# A nanobody against a Coriobacteriia minor capsid protein

The surface covered by this nanobody was mostly helical, with basic and hydrophobic side chains intermingled and acidic residues along one edge. It belonged to a minor capsid protein from Coriobacteriia, of which the sequence may represent one domain. Every structure and outcome here was computed, and none was measured.

Target sequence: MSQPKITVDLKAIEAAYSPAALRKRQAAFAQRVGFDMRKHVPEDEGTLRDSMDVASDYENGQIIWDTPYAKRVYNADNVRTVKNVNAAPQWGEVAKAEKVDSWRTMAGKLCGIDGAGSMTIGEAE

Starting nanobody: QVQLVESGGGLVQAEGSLRLSCLVSGDLFSMFSVGWYRQAPGKQREFVARIYFDGETEYADSVRGRFTISKDNSKKTLYLQMGSLQPEDTAVYYCRLKAVPDYWGQGTQVTVSS

Here is the predicted structure of the unmutated complex.
Amino acid sequence: MSQPKITVDLKAIEAAYSPAALRKRQAAFAQRVGFDMRKHVPEDEGTLRDSMDVASDYENGQIIWDTPYAKRVYNADNVRTVKNVNAAPQWGEVAKAEKVDSWRTMAGKLCGIDGAGSMTIGEAE
Amino acid sequence: QVQLVESGGGLVQAEGSLRLSCLVSGDLFSMFSVGWYRQAPGKQREFVARIYFDGETEYADSVRGRFTISKDNSKKTLYLQMGSLQPEDTAVYYCRLKAVPDYWGQGTQVTVSS
């Protein structure tokens, strides 16, 4: 059973940075994007929300929620909103719809115009 | 080598205020999220507040509205302004740089007397 995995990517700046420097920027960016996505994660027992920081591979731009039920909740028709009124299924897509323009601006700020070309935000395959 | 050094802890009366500081060496400060955690005697370490590279902040429900996290990238210093302090806020407060790997400070004691 695959867990929900969302990949964010700063590929457009590859030529401007060494692989190590890119990985650090990827990690910072993925953590920040993950925070926006986490605002929509159901907060029933907290284990699902807490799994993001443990399961994610931020250096490779991967934001992952890893519990036995994460895939089912992500793909459900609806979720409980008692403890989190902003909770929604497909929380990665919900956050993207709300925030993609701000994420693009953040990527530019993180990568610097002098050292980078245009920046692109991708999503998990 | 990254080092985090907390300061500003101490003894304060209930309803009082304190400002904690955390000086972070190295180049990672402005890029990664930095935050505060605390541990009271006999309890697990718990999240208090975090600030991201773009200035967005996150707070534990128990401190929202009373504590303010901020940072100064030029000084590589993280701050926690703590107001309306209660005895339940008594703990060792730790600074954390959430990088790969994570870095932690040694902690600073905050004691709130009634």
């Amino acid at each position: 059973m695959s867990q929900p995995k969302i990949t964010v990517d700063l590929k457009a700046i590859e030529a401007a940075y060494s692989p190590a420097a890119l990985r650090k920027r990827q990690a910072a960016f993925a953590q920040r994007v993950g925070f926006d996505m986490r605002k929509h994660v159901p907060e029933d027992e907290g284990t699902l929300r807490d799994s993001m920081d443990v399961a994610s591979d931020y250096e490779n731009g991967q934001i992952i929620w890893d519990t036995p039920y994460a895939k089912r909740v992500y793909n459900a028709d609806n979720v409980r909103t008692v403890k989190n009124v902003n909770a929604a299924p497909q929380w990665g897509e919900v956050a993207k719809a709300e925030k993609v323009d701000s994420w693009r601006t953040m990527a530019g700020k993180l990568c610097g115009i002098d050292g980078a070309g245009s920046m692109t935000i991708g999503e998990a395959e | 080598q990254v080092q985090l050094v907390e300061s500003g802890g101490g003894l304060v009366q209930a309803e009082g205020s304190l400002r904690l500081s955390c000086l972070v060496s190295g180049d990672l400060f402005s890029m990664f999220s930095v935050g505060w955690y605390r541990q009271a005697p006999g309890k697990q370490r718990e999240f208090v507040a975090r600030i991201y590279f773009d200035g967005e902040t996150e707070y534990a429900d128990s401190v929202r509205g009373r504590f303010t996290i901020s940072k100064d990238n030029s000084k590589k210093t993280l701050y926690l302004q703590m107001g309306s302090l209660q005895p339940e806020d008594t703990a060792v407060y730790y600074c954390r740089l959430k990088a790969v790997p994570d870095y932690w400070g040694q902690g600073t004691q905050v004691t709130v007397s009634s």

Numbering is sequential along each chain, rather than by an antibody scheme. The binder's CDR1 lay by target Lys24 and Arg25, CDR2 covered Gln31 to Arg38, and CDR3 reached Asp53 and Glu59. Each trial modified the best design so far and was compared with it.

## Trial 1: Y52R

Binder Tyr52, in CDR2, rested against target Gln31, Arg32 and Phe35. With arginine there, the design ranked lower and could not be placed reliably. The edit probably both removed a useful ring and brought positive charge to a basic helix.

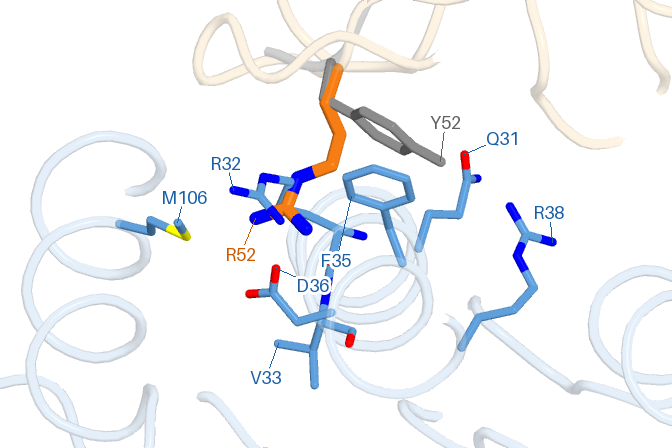
Y52R overlaid on the earlier pose near target Gln31, Arg32 and Phe35, with the old side chain gray, the new one orange and target residues blue. These views use one predicted model apiece and draw its polar contacts as dashes; a bond that most other predictions lack is treated as absent in the text.

## Trial 2: K98L

In CDR3, Lys98 formed a salt bridge with target Asp53 and met Gln31 through packing and a backbone hydrogen bond. Leucine was predicted to weaken binding, and no dependable pose emerged. Removing the loop's positive charge with nothing to replace it may have been the cost.

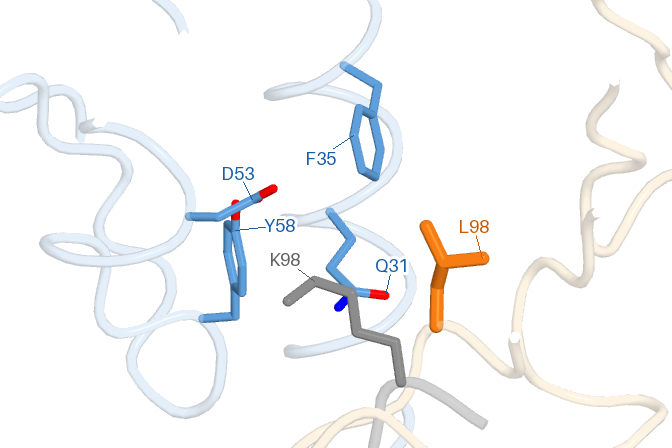
K98L beside target Gln31, Asp53 and Tyr58.

## Trial 3: F53Y

The CDR2 residue Phe53 sat against target Arg32, Met106 and Leu110. Tyrosine was predicted to be damaging and left the binder's position uncertain. It adds only a hydroxyl, which suggests a snug, greasy site with little room for a polar group.

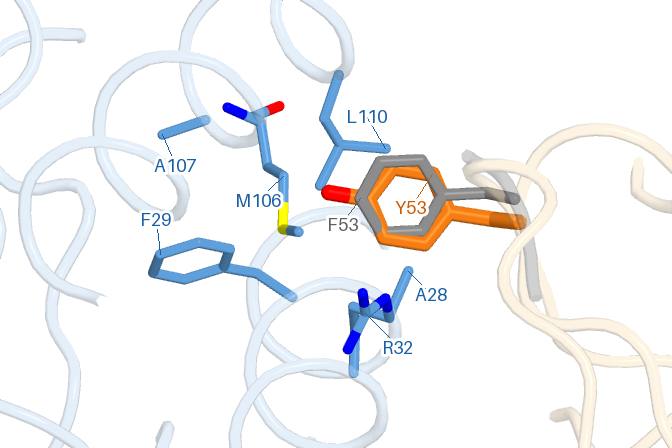
F53Y overlaid on the earlier pose, among target Arg32, Met106 and Leu110.

## Trial 4: R50E

Arg50 of CDR2 lay close to the like charge of target Arg38. Reversing it to glutamate made the modelled interaction weaker, with no settled pose. The contacts did not explain this, since the edit should have relieved a repulsion.

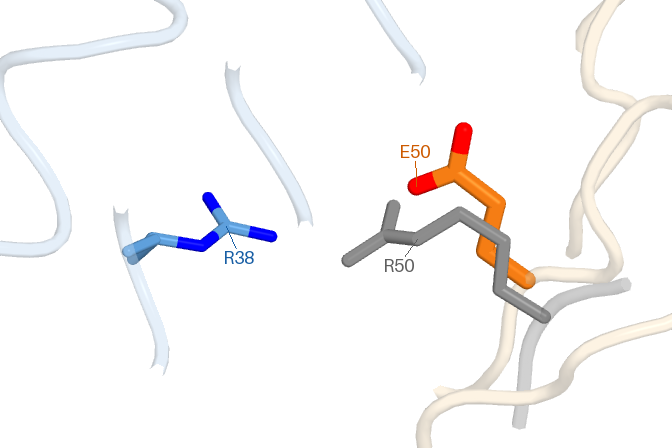
R50E next to target Arg38.

## Trial 5: D54G

Asp54, also in CDR2, lay against target Arg32 and formed a salt bridge with it. The glycine variant ranked lower and lacked a convincing pose. Losing the carboxylate that paired with the arginine was the likely reason.

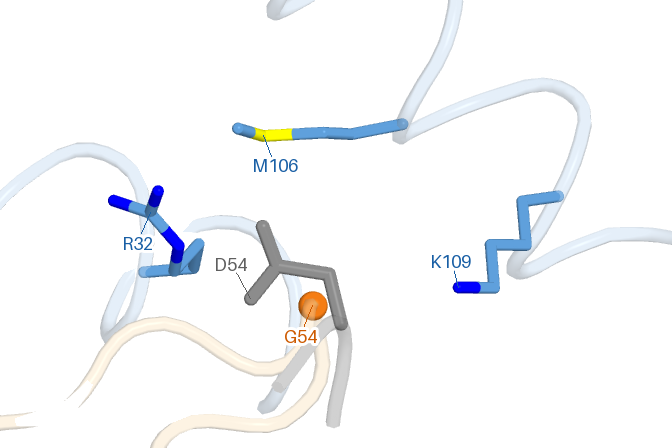
D54G overlaid on the earlier pose, near target Arg32, Met106 and Lys109.

## Trial 6: S33Y+T57V

Ser33 of CDR1 hydrogen-bonded to target Gln31, while Thr57 of CDR2 only grazed Phe35. Replacing them with tyrosine and valine was predicted to weaken binding, and the placement became unreliable. A ring may have crowded the serine's site, but neither edit was tested alone.

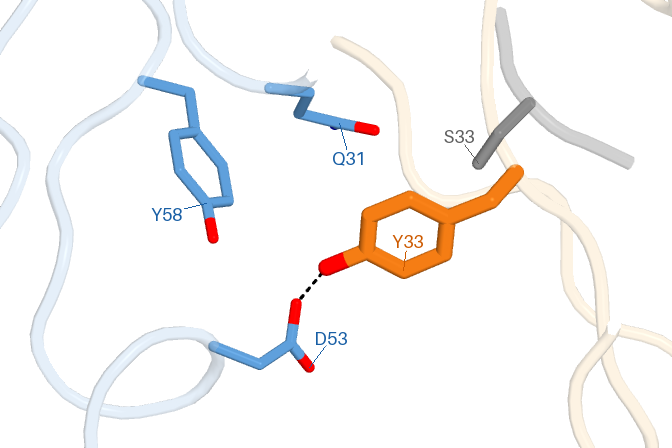
S33Y with target Gln31, Asp53 and Tyr58.

## Trial 7: M31L

Met31, in CDR1, leaned on target Lys24 and Arg25. With leucine the design ranked higher, and M31L became the first edit carried forward. Leu31 touched Arg25, so added contact did not account for the gain. A less flexible hydrophobic side chain may have settled more readily against the arginine's aliphatic stem.

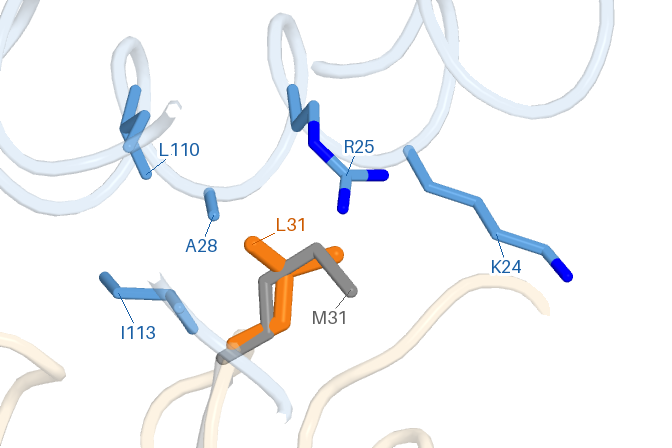
M31L near target Lys24, Arg25 and Leu110.

## Trial 8: A99N

Ala99 in CDR3 had no consistent contact with the target. Asparagine was predicted to strengthen binding and joined M31L in the best design so far.

Asn99 lay against target Lys24 and hydrogen-bonded to its backbone. Binder Val100 also gained a backbone hydrogen bond to Lys24, while Phe32 lost touch with target Ala27. The small amide probably helped by tying CDR3 to the helix.

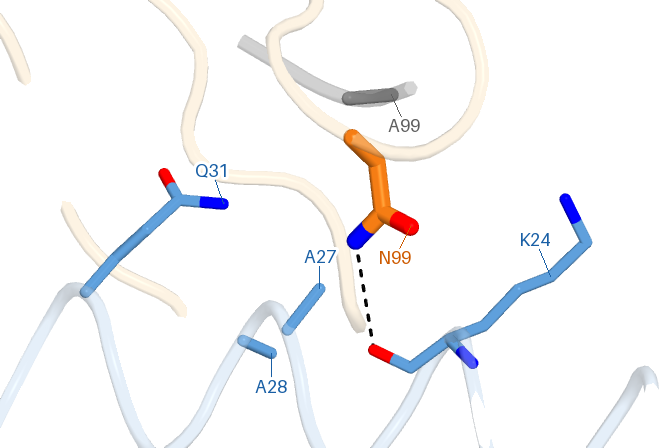
A99N alongside target Lys24, Ala27 and Ala28.

## Trial 9: F53W

Binder Phe53, now touching target Ala28 as well as Arg32, Met106 and Leu110, was enlarged to tryptophan. The modelled interaction got much weaker, and no pose was trustworthy. As with tyrosine, the larger side chain may have exceeded the available space.

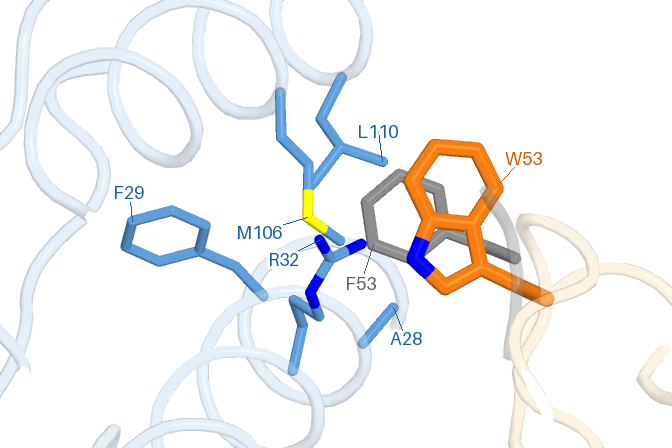
F53W among target Ala28, Arg32, Met106 and Leu110.

## Trial 10: E58Q+K98G

Glu58 of CDR2 contacted target Phe35 and formed a salt bridge with Arg38. Binder Lys98 by now lay against target Gln31 and Tyr58, keeping its backbone bond to Gln31. Changing them to glutamine and glycine was predicted to be very damaging, leaving no credible pose. The pair removed an ion pair and the CDR3 charge together, so the blame could not be divided.

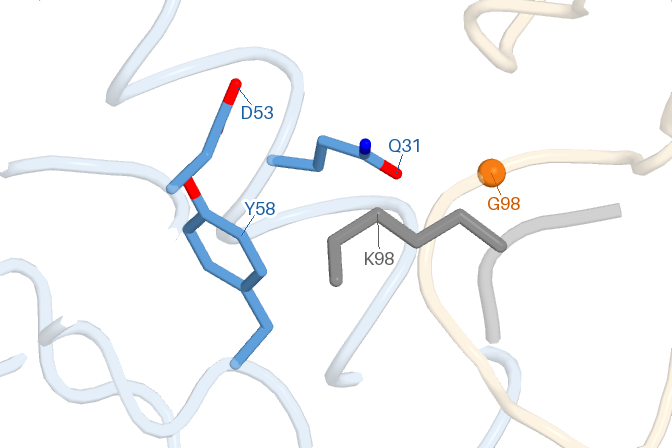
K98G near target Gln31, Asp53 and Tyr58.

## Trial 11: V100K

Val100, in CDR3, touched target Glu59 and made a backbone hydrogen bond to Lys24. Lysine was predicted to be tolerated, ranking about level, and was not kept.

Lys100 only brushed target Asp57 and Glu59. Binder Asn99 gained a hydrogen bond to Lys24, but Lys98 lost its backbone bond to Gln31. These changes may simply have cancelled.

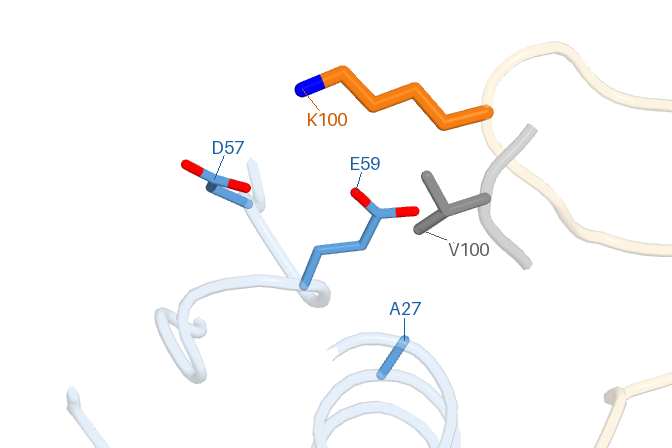
V100K beside target Asp57 and Glu59.

## Trial 12: L31K

Binder Leu31, at this stage against target Arg25 and Leu110, was changed to lysine. The design ranked far lower and had no well-defined pose. Where methionine and leucine had offered uncharged surface, lysine presumably met repulsion from target Lys24 and Arg25.

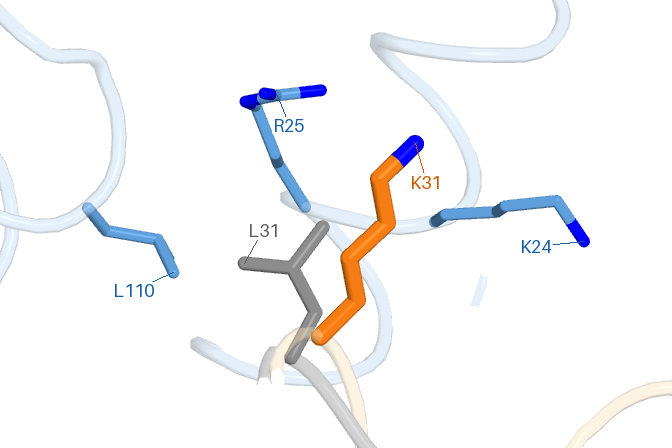
L31K overlaid on the earlier pose, by target Lys24, Arg25 and Leu110.

## Trial 13: K98G+V100K

These CDR3 edits replaced Lys98, which met target Gln31 and Tyr58, and Val100, which met Lys24 and Glu59. The modelled interaction got much stronger, and both were carried forward alongside M31L and A99N.

Gly98 made no lasting contact, but Lys100 now hydrogen-bonded to the backbone of target Val54 and Ser56. Elsewhere, binder Leu31 gained contact with target Lys24 and Ala28, and binder Glu56 formed a salt bridge with Lys39.

V100K alone had made little difference, so the gain needed the glycine, although K98G was never tried by itself. Glycine plausibly supplied the room or flexibility for Lys100 to bring its ammonium group to backbone carbonyls. In effect, the loop's positive charge had moved along the chain.

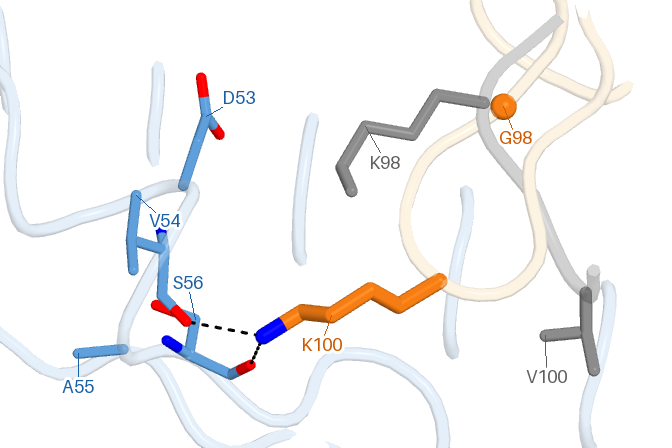
K98G+V100K near target Asp53, Val54 and Ser56, with the old binder laid onto the new pose.

## Trial 14: F53L

Binder Phe53 still lay among target Ala28, Arg32, Met106 and Leu110. Leucine was predicted to weaken binding greatly and gave no reliable placement. Hydrophobicity alone seemed insufficient, perhaps because a smaller, branched side chain could not fill the space of a flat ring.

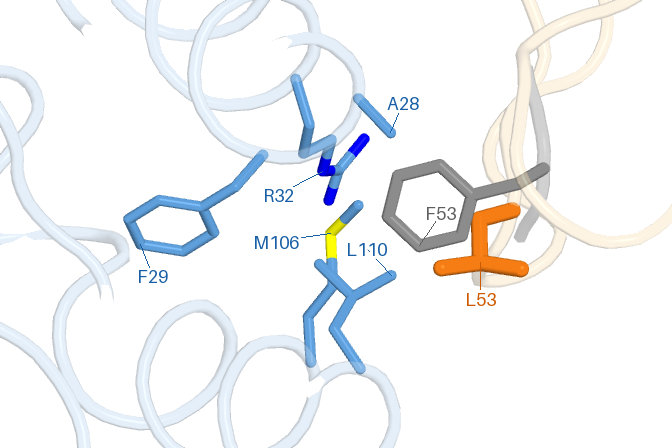
F53L with target Ala28, Arg32, Met106 and Leu110.

## Trial 15: S33R+F53I

Binder Ser33, bonded to target Gln31, became arginine, and Phe53, in its site by Met106 and Leu110, became isoleucine. The pair ranked far lower, with the pose unresolved. Either the added bulk and charge or the missing ring could have been responsible.

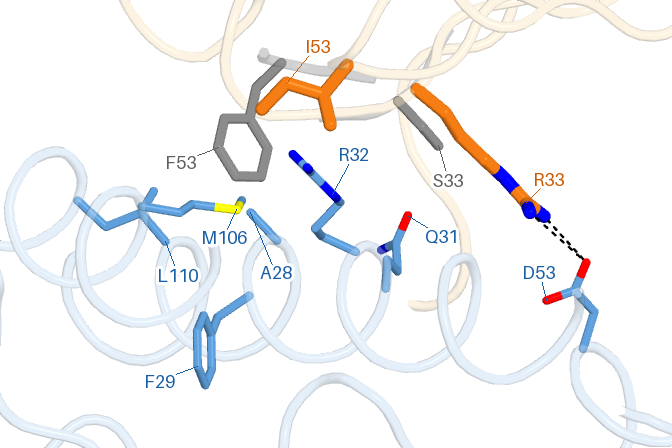
S33R+F53I near target Gln31, Arg32, Met106 and Leu110.

## Trial 16: D54F

Binder Asp54, still paired with target Arg32, was replaced by phenylalanine. This was predicted to be highly damaging.

Phe54 did lie against target Arg32 and Phe35, and binder Tyr52 gained a hydrogen bond to Arg38. However, the salt bridge was gone, and binder Leu31 lost contact with target Lys24, Arg25 and Ala28. Taken with D54G, this suggested that the acid helped set the binder's position in a way that packing could not.

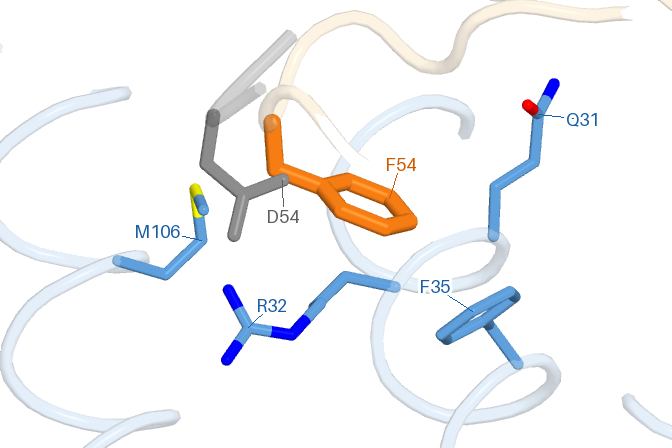
D54F beside target Arg32 and Phe35.

## Trial 17: Y52G

Binder Tyr52 spanned target Gln31, Arg32 and Phe35. Cutting it back to glycine made the modelled interaction far weaker, and no clear pose remained. Since glycine adds no charge, the lost ring was probably the factor shared with Y52R.

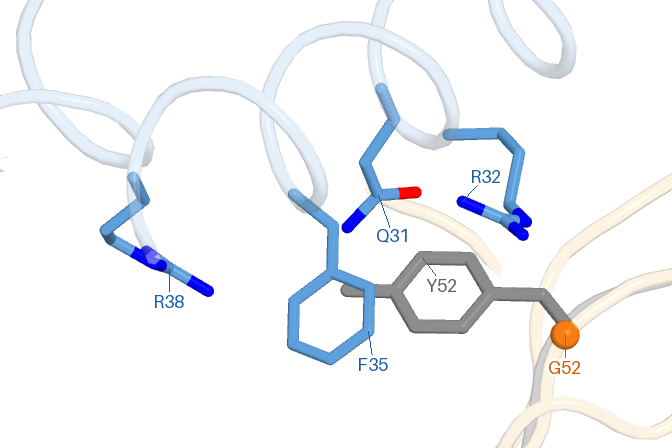
Y52G overlaid on the earlier pose, by target Gln31, Arg32 and Phe35.

## Trial 18: F53D

Aspartate replaced binder Phe53 between target Ala28, Arg32, Met106 and Leu110. The variant ranked much lower.

The new aspartate formed a salt bridge with Arg32 and touched Met106. Binder Phe32 gained contact with Ala28, and Asn99 hydrogen-bonded to the target's own Asp53, but Leu31 came away from Lys24, Arg25 and Ala28. An extra ion pair apparently could not repay the loss of a well-fitted ring.

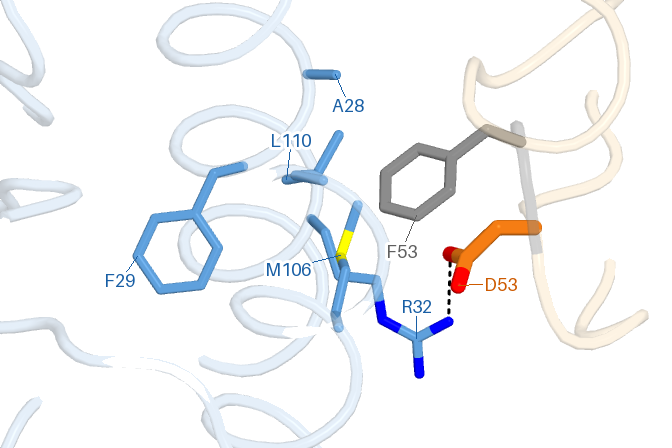
F53D among target Ala28, Arg32, Met106 and Leu110.

## Trial 19: E56Y

Glu56 of CDR2 lay on target Arg32 and Phe35 and formed a salt bridge with Lys39. Tyrosine was predicted to weaken binding.

Tyr56 kept the packing but not the salt bridge. An unfavorable approach between binder framework Asp61 and target Glu43 also disappeared, yet the lost ion pair seemed to matter more.

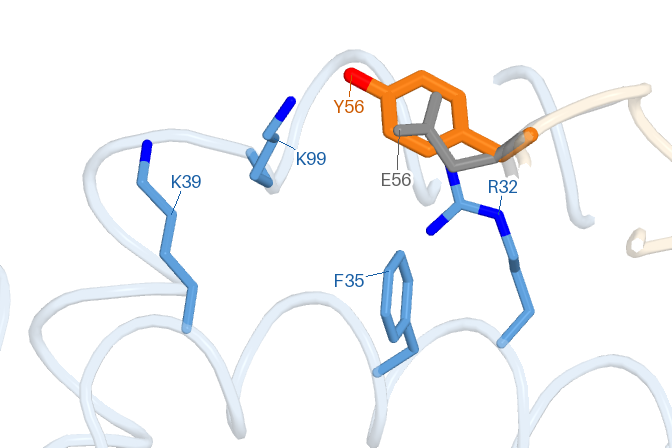
E56Y near target Arg32, Phe35 and Lys39.

## The final design: M31L+K98G+A99N+V100K

The overall best came from trial 13. It ranked far higher than the start and had a confidently predicted interface.

Final nanobody: QVQLVESGGGLVQAEGSLRLSCLVSGDLFSLFSVGWYRQAPGKQREFVARIYFDGETEYADSVRGRFTISKDNSKKTLYLQMGSLQPEDTAVYYCRLGNKPDYWGQGTQVTVSS

CDR2 was unchanged in sequence, and its Arg50 now formed a salt bridge with target Asp53 while remaining near Arg38. In CDR3, Asn99 had traded target Lys24 for Tyr58, and Pro101 lay against Glu59.

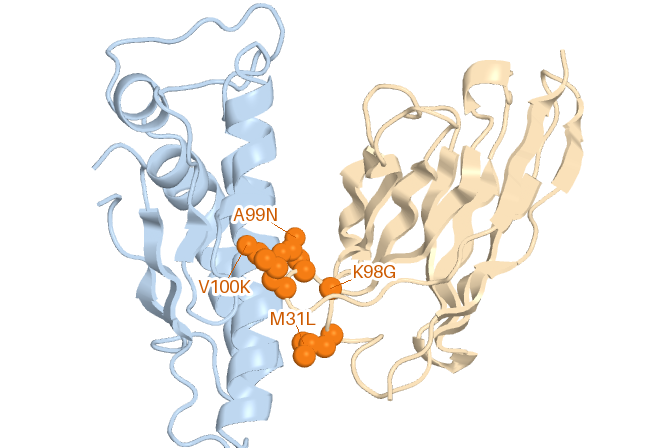
The whole final complex, with the target pale blue, the binder pale orange and side chains that differ from the start as orange spheres.

## What this target wants from a binder

The predictions favor an aromatic center in CDR2: Tyr52 across target Gln31, Arg32 and Phe35, and Phe53 against Ala28, Arg32, Met106 and Leu110. Larger, smaller and charged replacements for Phe53 all ranked lower. Around these rings they favor acids, with binder Asp54, Glu56 and Glu58 facing target Arg32, Lys39 and Arg38 respectively, although Glu58 was never edited alone.

In CDR1, the models prefer leucine at binder position 31 and retain the small, polar Ser33, whose replacements were tried only in pairs. In CDR3, they favor Gly98 and Lys100 together, on a loop carrying Asn99, with the lysine reaching the target backbone at Val54 and Ser56.

The predictions argue against adding positive charge at binder positions 31 or 52, trading the CDR2 acids for rings, and reversing Arg50 merely because a like charge lies nearby.